Mutations in an antibody against a bacterial DUF4160 domain-containing protein

The target, a DUF4160 domain-containing protein: MPEVLRKQGFTFYFFSDEHLPIHIHVRKGDGEARFEFTNDGKVELKRSVNMKVSELKTAQILAEAYQDEIIDEWVKYFNK

The starting Fv, with heavy (HC) and light (LC) chains each numbered sequentially: VH: QVQLVQSGAEVRKPGASVTVSCKTSGYVSRSLSIVWVRQAPGQGLEWMGVINIYNGKSYFAQKFKGRVTLTRDTSTSTVFMELSSLRSDDTAIYYCARRHINVDDDEPLSDRDFWGQGTLVTVSS VL: DIVMTQSPLSLPVTPGEAASISCRSSQSLLGGSVIIYLDWYLQKPGQSPQLLIYLADNRFTGVPHRFSGSGSGTEFTLKISRVEAEDVGVYYCMQSSGLPTFGQGTKVEIK

Modelled complex:
Amino acid sequence: MPEVLRKQGFTFYFFSDEHLPIHIHVRKGDGEARFEFTNDGKVELKRSVNMKVSELKTAQILAEAYQDEIIDEWVKYFNK
Amino acid sequence: QVQLVQSGAEVRKPGASVTVSCKTSGYVSRSLSIVWVRQAPGQGLEWMGVINIYNGKSYFAQKFKGRVTLTRDTSTSTVFMELSSLRSDDTAIYYCARRHINVDDDEPLSDRDFWGQGTLVTVSS
Amino acid sequence: DIVMTQSPLSLPVTPGEAASISCRSSQSLLGGSVIIYLDWYLQKPGQSPQLLIYLADNRFTGVPHRFSGSGSGTEFTLKISRVEAEDVGVYYCMQSSGLPTFGQGTKVEIK
């Protein structure tokens, strides 16, 4: 599973078998979350487990701030 | 202190076009976007559109689609807002603004807010 | 578009008194997000707007602690614990959950 970036203790990564819409998985400690990217430059939380609300807020802000980088890596990795 | 610097006041006739420039200084990240907001005399703020300086992606309020064009020149860190088919009710002060959420590893998330000085556009015959 | 409705539209205040401005959105600003995309701006007479509160309840750098934001869903409030003469101007809420929209503005004046 390719790691895309690591910030503030969060690891952002793809699963090897991903489908549209473009999404990113996030891990911190034993917590995990999944965000999908919308066309208006926002992200949407789709799933979380063992993550605090404060951690989810930070993860979403980071995903938004780095969304172009994440989307570029998605396209390179999945040829989409 | 670094601010967004806008081009000077403009006077146009109905039916013409106007272009307002907005130069930002400082660091330009992939997430840096410039927002355009206008304010007609005696009225409230009206959001017009946004452009990402790095990749040029733009989004517009429905009211302005088809009349507003946002472009950028990354070499000068300048954004251009063109409004076409001008009408008298387009007379307003046009502001550019940027927001940047600081995501540095060693400090809390924070916001930075910068506005241009405003550009008066007057549309009259 | 998400419509933002401010109340009151005019707010005369006596210095030293508390003030409260409300902002209501036509739909929830929380969607599938954990972030509430609701900001408050002040436009002092003759000036560009300036950010006061971002993401519903975060005070922007340099903003006095007498300003606080609260709310979730569709109901949001800006409070000024002790109004000072320098607080006069027009206050706007703005949502950016969808295409951004401003409230109509609340004009705060010293009476």

All structures and binding changes here are computed predictions, not measurements.

Once HC asparagine 55 to aspartate, HC aspartate 104 to asparagine, LC serine 33 to lysine and LC serine 96 to threonine are adopted, the antibody is predicted to bind more loosely. The last three positions originally hydrogen-bond to target Gln8, Gln60 and Lys42, respectively. The variant has no reliable pose, so the starting design remains the incumbent.

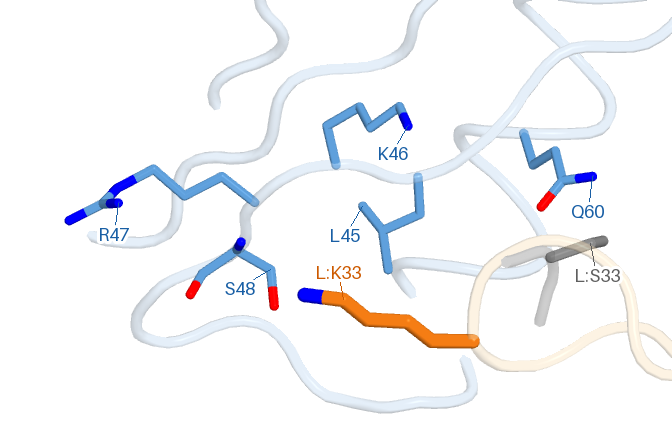
LC serine 33 to lysine on the earlier pose near target Lys46, Arg47 and Gln60, with the old side chain gray, the new orange and the target blue. Only one of the repeated predictions is pictured each time, with dashes for its possible hydrogen bonds; the text counts only contacts that most of the models share.

Introducing HC serine 29 to arginine, valine 103 to threonine and glutamate 107 to threonine, with LC isoleucine 35 to leucine, is expected to raise binding greatly. HC Arg29 and Thr103 gain hydrogen bonds to target Tyr66, and both threonines make backbone hydrogen bonds to target Gln8. LC Leu35 adds target Lys57 to its packing against Gln60 and Ile61. All four are carried forward, sharing the credit.

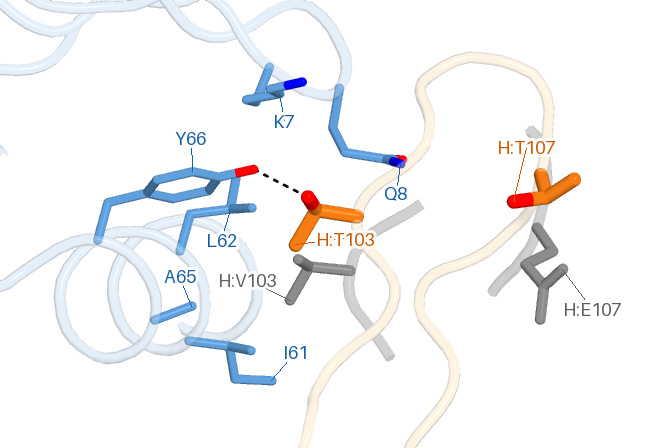
HC valine 103 and glutamate 107, each to threonine, near target Gln8, Leu62 and Tyr66.

What is modeled next is LC serine 33 to asparagine, and it appears to impair binding severely. The incumbent's serine hydrogen-bonds to target Gln60, whereas the variant finds no dependable pose. Asparagine can also hydrogen-bond, so its extra length may be the difficulty.

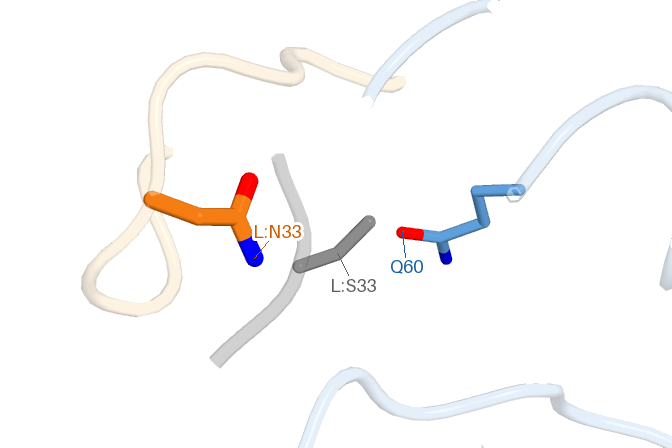
LC serine 33 to asparagine on the earlier pose, beside target Gln60.

With HC threonine 103 to tryptophan, predicted binding is far looser. Threonine fits against target Leu62 and Tyr66 while hydrogen-bonding to Tyr66 and Gln8. Tryptophan yields no credible pose, suggesting too little room for an indole ring.

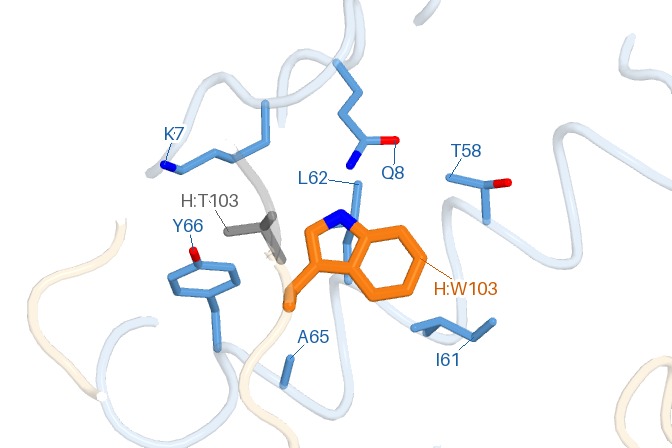
HC threonine 103 to tryptophan among target Gln8, Leu62 and Tyr66.

Introducing HC arginine 29 to serine, threonine 103 to valine and threonine 107 to glutamate, with LC alanine 56 to leucine, should sharply lower predicted binding. The three reversions replace residues bonded to target Tyr66 and Gln8, while LC Ala56 has no stable contact. Without a trustworthy pose, their effects cannot be separated.

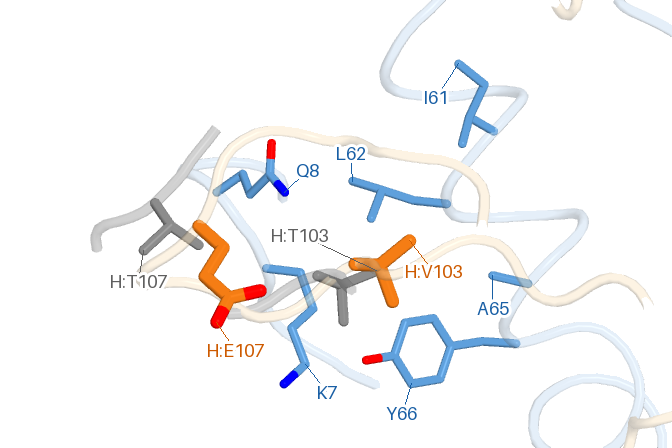
HC threonine 103 to valine and threonine 107 to glutamate, near target Gln8 and Tyr66.

The next design models HC tyrosine 59 to leucine, threonine 103 to tryptophan and leucine 109 to tyrosine, and binding appears greatly impaired. HC Tyr59 only grazes target Asn39, while HC Leu109 lies against target Gln8, Thr58 and Ile61. No convincing pose emerges, and the tryptophan alone could account for that.

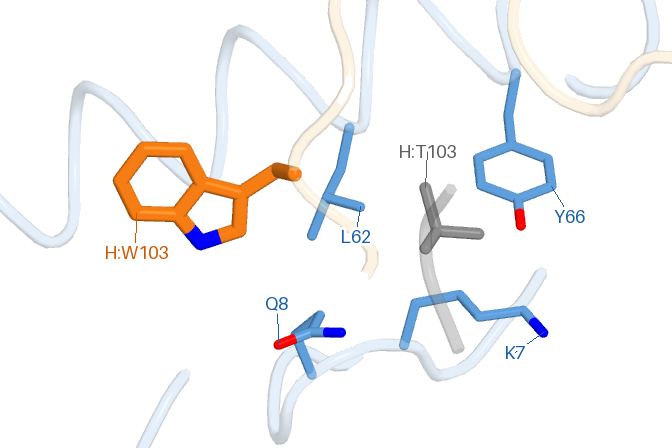
HC threonine 103 to tryptophan on the earlier pose, near target Leu62 and Tyr66.

Once LC proline 100 to arginine is adopted, predicted binding is tighter. Proline has no lasting contact, but the long arginine reaches target Lys42. The pose shifts, bringing HC Tyr59 against target Asn39 and LC Leu35 against target Leu45 and Leu56. This packing apparently outweighs two lost hydrogen bonds to target Gln8, and the design becomes the incumbent.

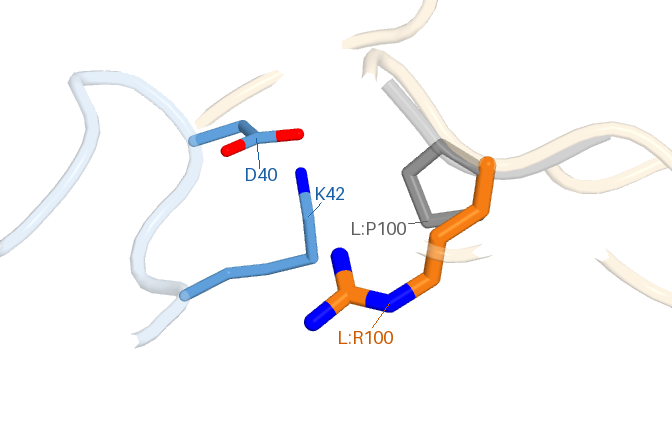
LC proline 100 to arginine near target Asp40 and Lys42, with the old binder laid onto the new pose.

Introducing HC tyrosine 54 to serine and lysine 57 to arginine is predicted to raise binding. Neither old residue engages the target steadily. Serine now hydrogen-bonds to target Asp68, while arginine lies along Ile71 and forms a salt bridge with Asp72, as suits an acidic stretch of helix. The two bonds to target Gln8 return, and both mutations are kept.

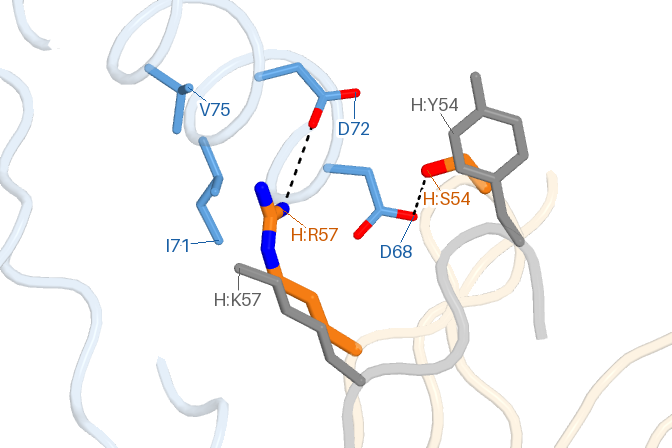
HC lysine 57 to arginine and tyrosine 54 to serine, near target Asp68, Ile71 and Asp72.

Modeled here are HC asparagine 52 to threonine, isoleucine 53 to methionine and isoleucine 101 to alanine, with LC tyrosine 54 to leucine, and they appear to impair binding. HC Thr52 still bonds to target Asp68, HC Met53 remains unengaged, and LC Leu54 still meets target Ile61. HC Ala101 keeps target Ala65 but no longer reaches Ile61, a hydrophobic loss that plausibly contributes.

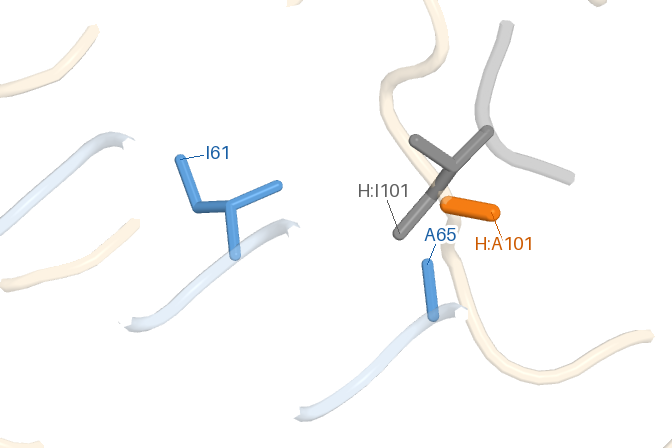
HC isoleucine 101 to alanine beside target Ile61 and Ala65.

Once LC tyrosine 37 to histidine and leucine 99 to arginine are adopted, the antibody is expected to bind far more loosely. Tyrosine hydrogen-bonds to target Gln60 and the Leu45 backbone, tying a helix to a strand. In a shifted pose, the shorter histidine bonds to target Glu64 instead. Arginine touches target Asp40 but lacks leucine's backbone hydrogen bond to it.

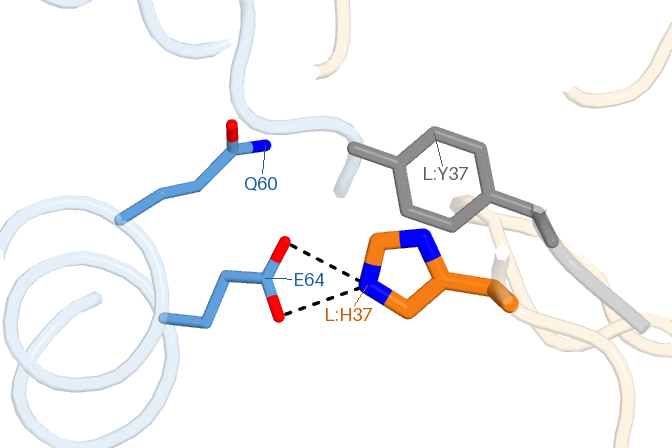
LC tyrosine 37 to histidine near target Gln60 and Glu64, with the old binder laid onto the new pose.

Introducing HC asparagine 55 to serine and leucine 109 to proline, with LC leucine 99 to glycine, raises predicted binding. Serine hydrogen-bonds to target Asp68, which asparagine only brushes. Proline keeps target Thr58 and trades Ile61 for Gln8, perhaps also stiffening its loop. Glycine preserves the backbone bond to target Asp40, and neighboring LC Arg100 gains one to the target Gly41 backbone. All three join the incumbent.

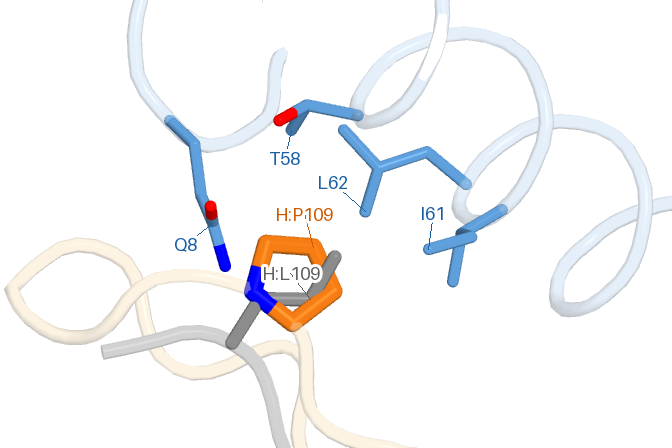
HC leucine 109 to proline near target Gln8, Thr58 and Ile61.

What is modeled now is HC tyrosine 59 to valine and aspartate 104 to phenylalanine, with LC valine 34 to isoleucine, and binding appears much weaker. The pose moves. HC Val59 loses tyrosine's contact with target Gly41, HC Phe104 abandons the Gln8 backbone bond to lean on target Ile61, and LC Ile34 exchanges target Val53 for Lys57.

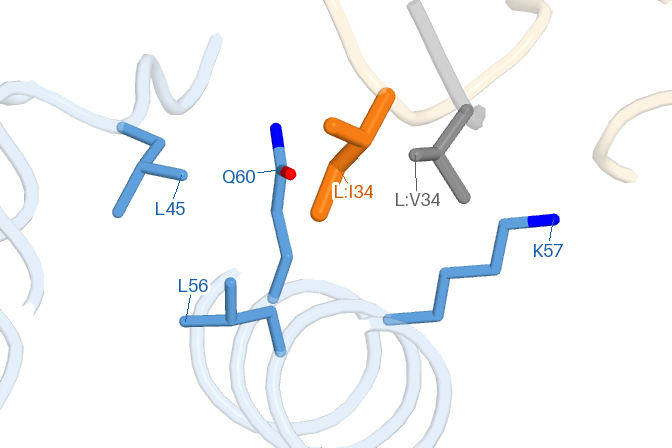
LC valine 34 to isoleucine near target Leu56 and Lys57, with the old binder laid onto the new pose.

With HC aspartate 104 to leucine alone, the antibody is predicted to bind far more loosely. Leucine rests against target Gln8 and Leu62, but the backbone bond to Gln8 disappears and the pose shifts, parting HC Ile101 from target Ile61. Aspartate may therefore help shape the loop, even though its side chain makes no salt bridge to the target.

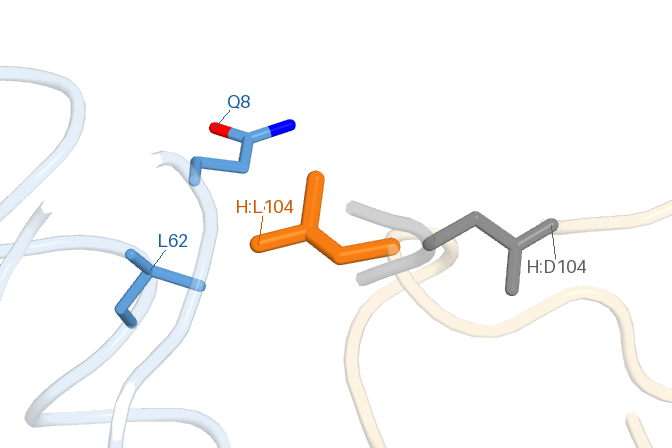
HC aspartate 104 to leucine beside target Gln8 and Leu62.

Introducing HC asparagine 52 to lysine, tyrosine 59 to threonine and threonine 107 to alanine is expected to lower binding steeply. Lysine replaces a hydrogen bond to target Asp68 with a salt bridge, and alanine retains the backbone bond to target Gln8. In the altered pose, however, HC Thr59 loses all of tyrosine's packing on target Asn39, Asp40 and Gly41, a likely cost.

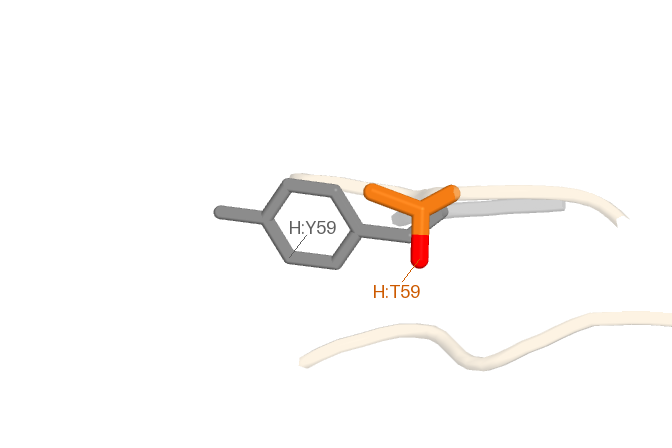
HC tyrosine 59 to threonine, with the old binder laid onto the new pose and no target residue close enough to draw.

The mutation modeled in this case is LC serine 96 to tryptophan, and it appears to impair binding severely. Serine scarcely meets target Lys42, whereas tryptophan presses on target Glu64. Its bulk seems to displace the antibody, breaking the backbone pairing of LC Gly32 with target Leu45.

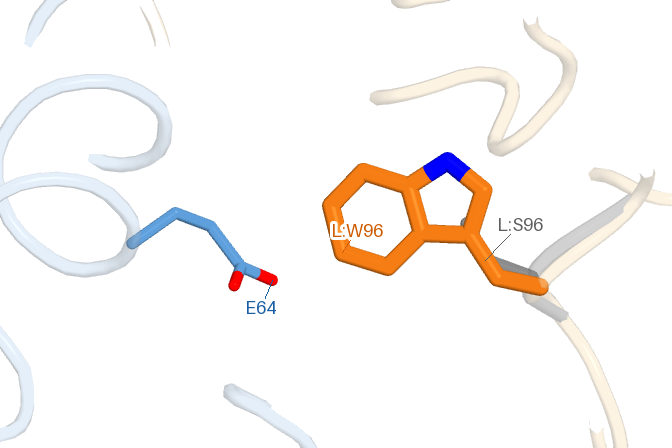
LC serine 96 to tryptophan beside target Glu64, with the old binder laid onto the new pose.

Once HC threonine 103 to valine is adopted, the antibody is predicted to bind about as before. The similarly shaped valine keeps the packing on target Leu62 and Tyr66 but cannot hydrogen-bond to Tyr66. Size thus seems to matter more here than the hydroxyl. The incumbent retains threonine.

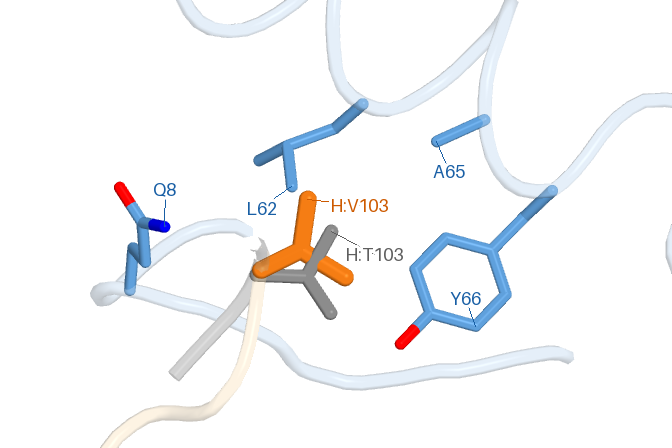
HC threonine 103 to valine near target Leu62 and Tyr66.

Introducing HC arginine 57 to lysine and isoleucine 101 to valine, with LC leucine 55 to valine, greatly lowers predicted binding. These conservative mutations all shed contacts as the pose changes. Lysine loses arginine's salt bridges to target Asp68 and Asp72, so charge alone seems insufficient. HC Val101 leaves target Ile61, and LC Val55 leaves target Lys57 and Gln60.

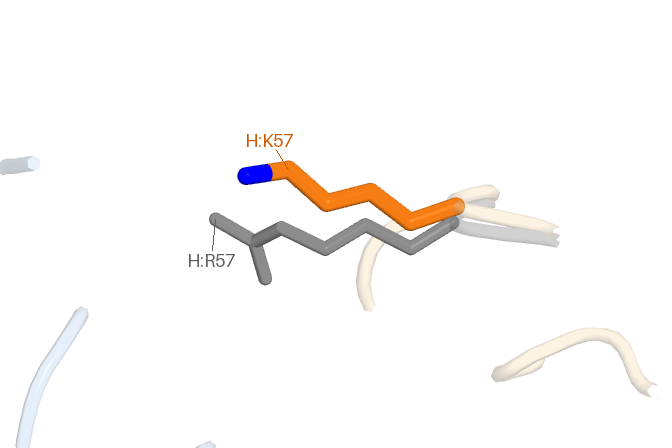
HC arginine 57 to lysine, with the old binder laid onto the new pose and no target residue close enough to draw.

What is modeled here is HC arginine 57 to tyrosine and aspartate 104 to leucine, with LC leucine 55 to isoleucine, and binding appears greatly impaired. Tyrosine forfeits both salt bridges, leucine loses the bond to target Gln8, and isoleucine moves to target Ile61 in a shifted pose. The leucine is already damaging alone, so the other two cannot be judged.

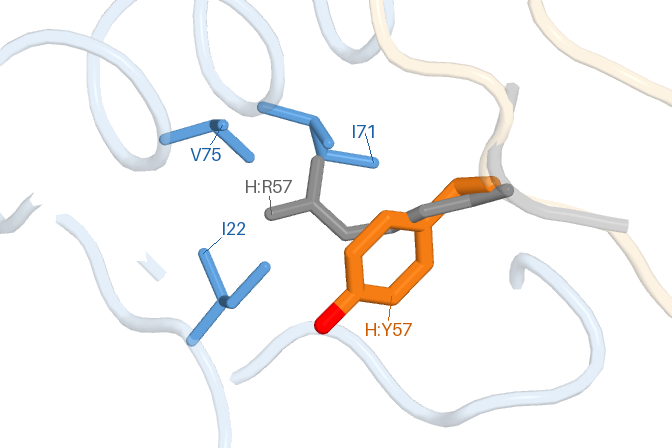
HC arginine 57 to tyrosine near target Ile22, Ile71 and Val75, with the old binder laid onto the new pose.

The best design is the incumbent completed by HC Ser55, HC Pro109 and LC Gly99. It has a confidently modeled interface and is predicted to bind far better than the start: VH: QVQLVQSGAEVRKPGASVTVSCKTSGYVRRSLSIVWVRQAPGQGLEWMGVINISSGRSYFAQKFKGRVTLTRDTSTSTVFMELSSLRSDDTAIYYCARRHINTDDDTPPSDRDFWGQGTLVTVSS VL: DIVMTQSPLSLPVTPGEAASISCRSSQSLLGGSVLIYLDWYLQKPGQSPQLLIYLADNRFTGVPHRFSGSGSGTEFTLKISRVEAEDVGVYYCMQSSGGRTFGQGTKVEIK

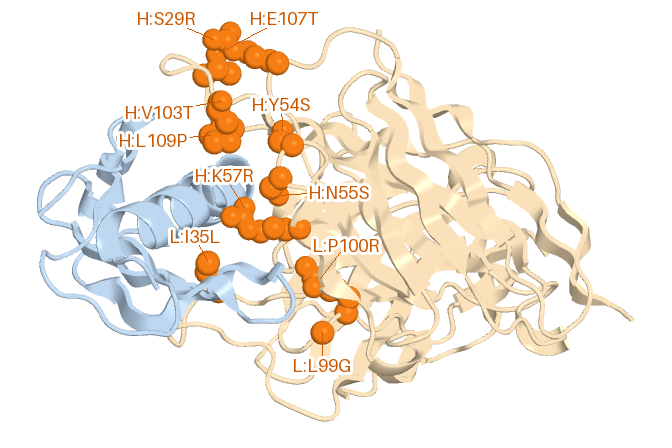
The final complex, with the target pale blue, the binder pale orange and mutated side chains as orange spheres.

The predictions favor hydrogen-bond donors and positive charge at the acidic end of the target helix. HC Asn52, Ser55 and Arg57 surround target Asp68, with the arginine also reaching Asp72, while HC Arg30 and Arg99 pair with target Glu69 and Glu64. Along the helix, they favor medium-sized aliphatic residues: HC Ile101 on target Ile61 and Ala65, and LC Val34, Leu35 and Leu55 across target Val53 to Gln60. Target Leu62 and Tyr66 suit a compact threonine or valine at HC 103.

At the edges, the favored designs keep LC Tyr37 between target Leu45 and Gln60, place HC Tyr59 and LC Arg100 by target Asp40 and Gly41, and preserve backbone bonds to target Gln8, Lys42 and Leu45. Single mutations argue against tryptophan at HC 103 or LC 96, asparagine at LC 33 and leucine at HC 104. Combined mutations suggest, less firmly, avoiding shorter side chains at HC 59, HC 101 and LC 37, or replacing HC Arg57.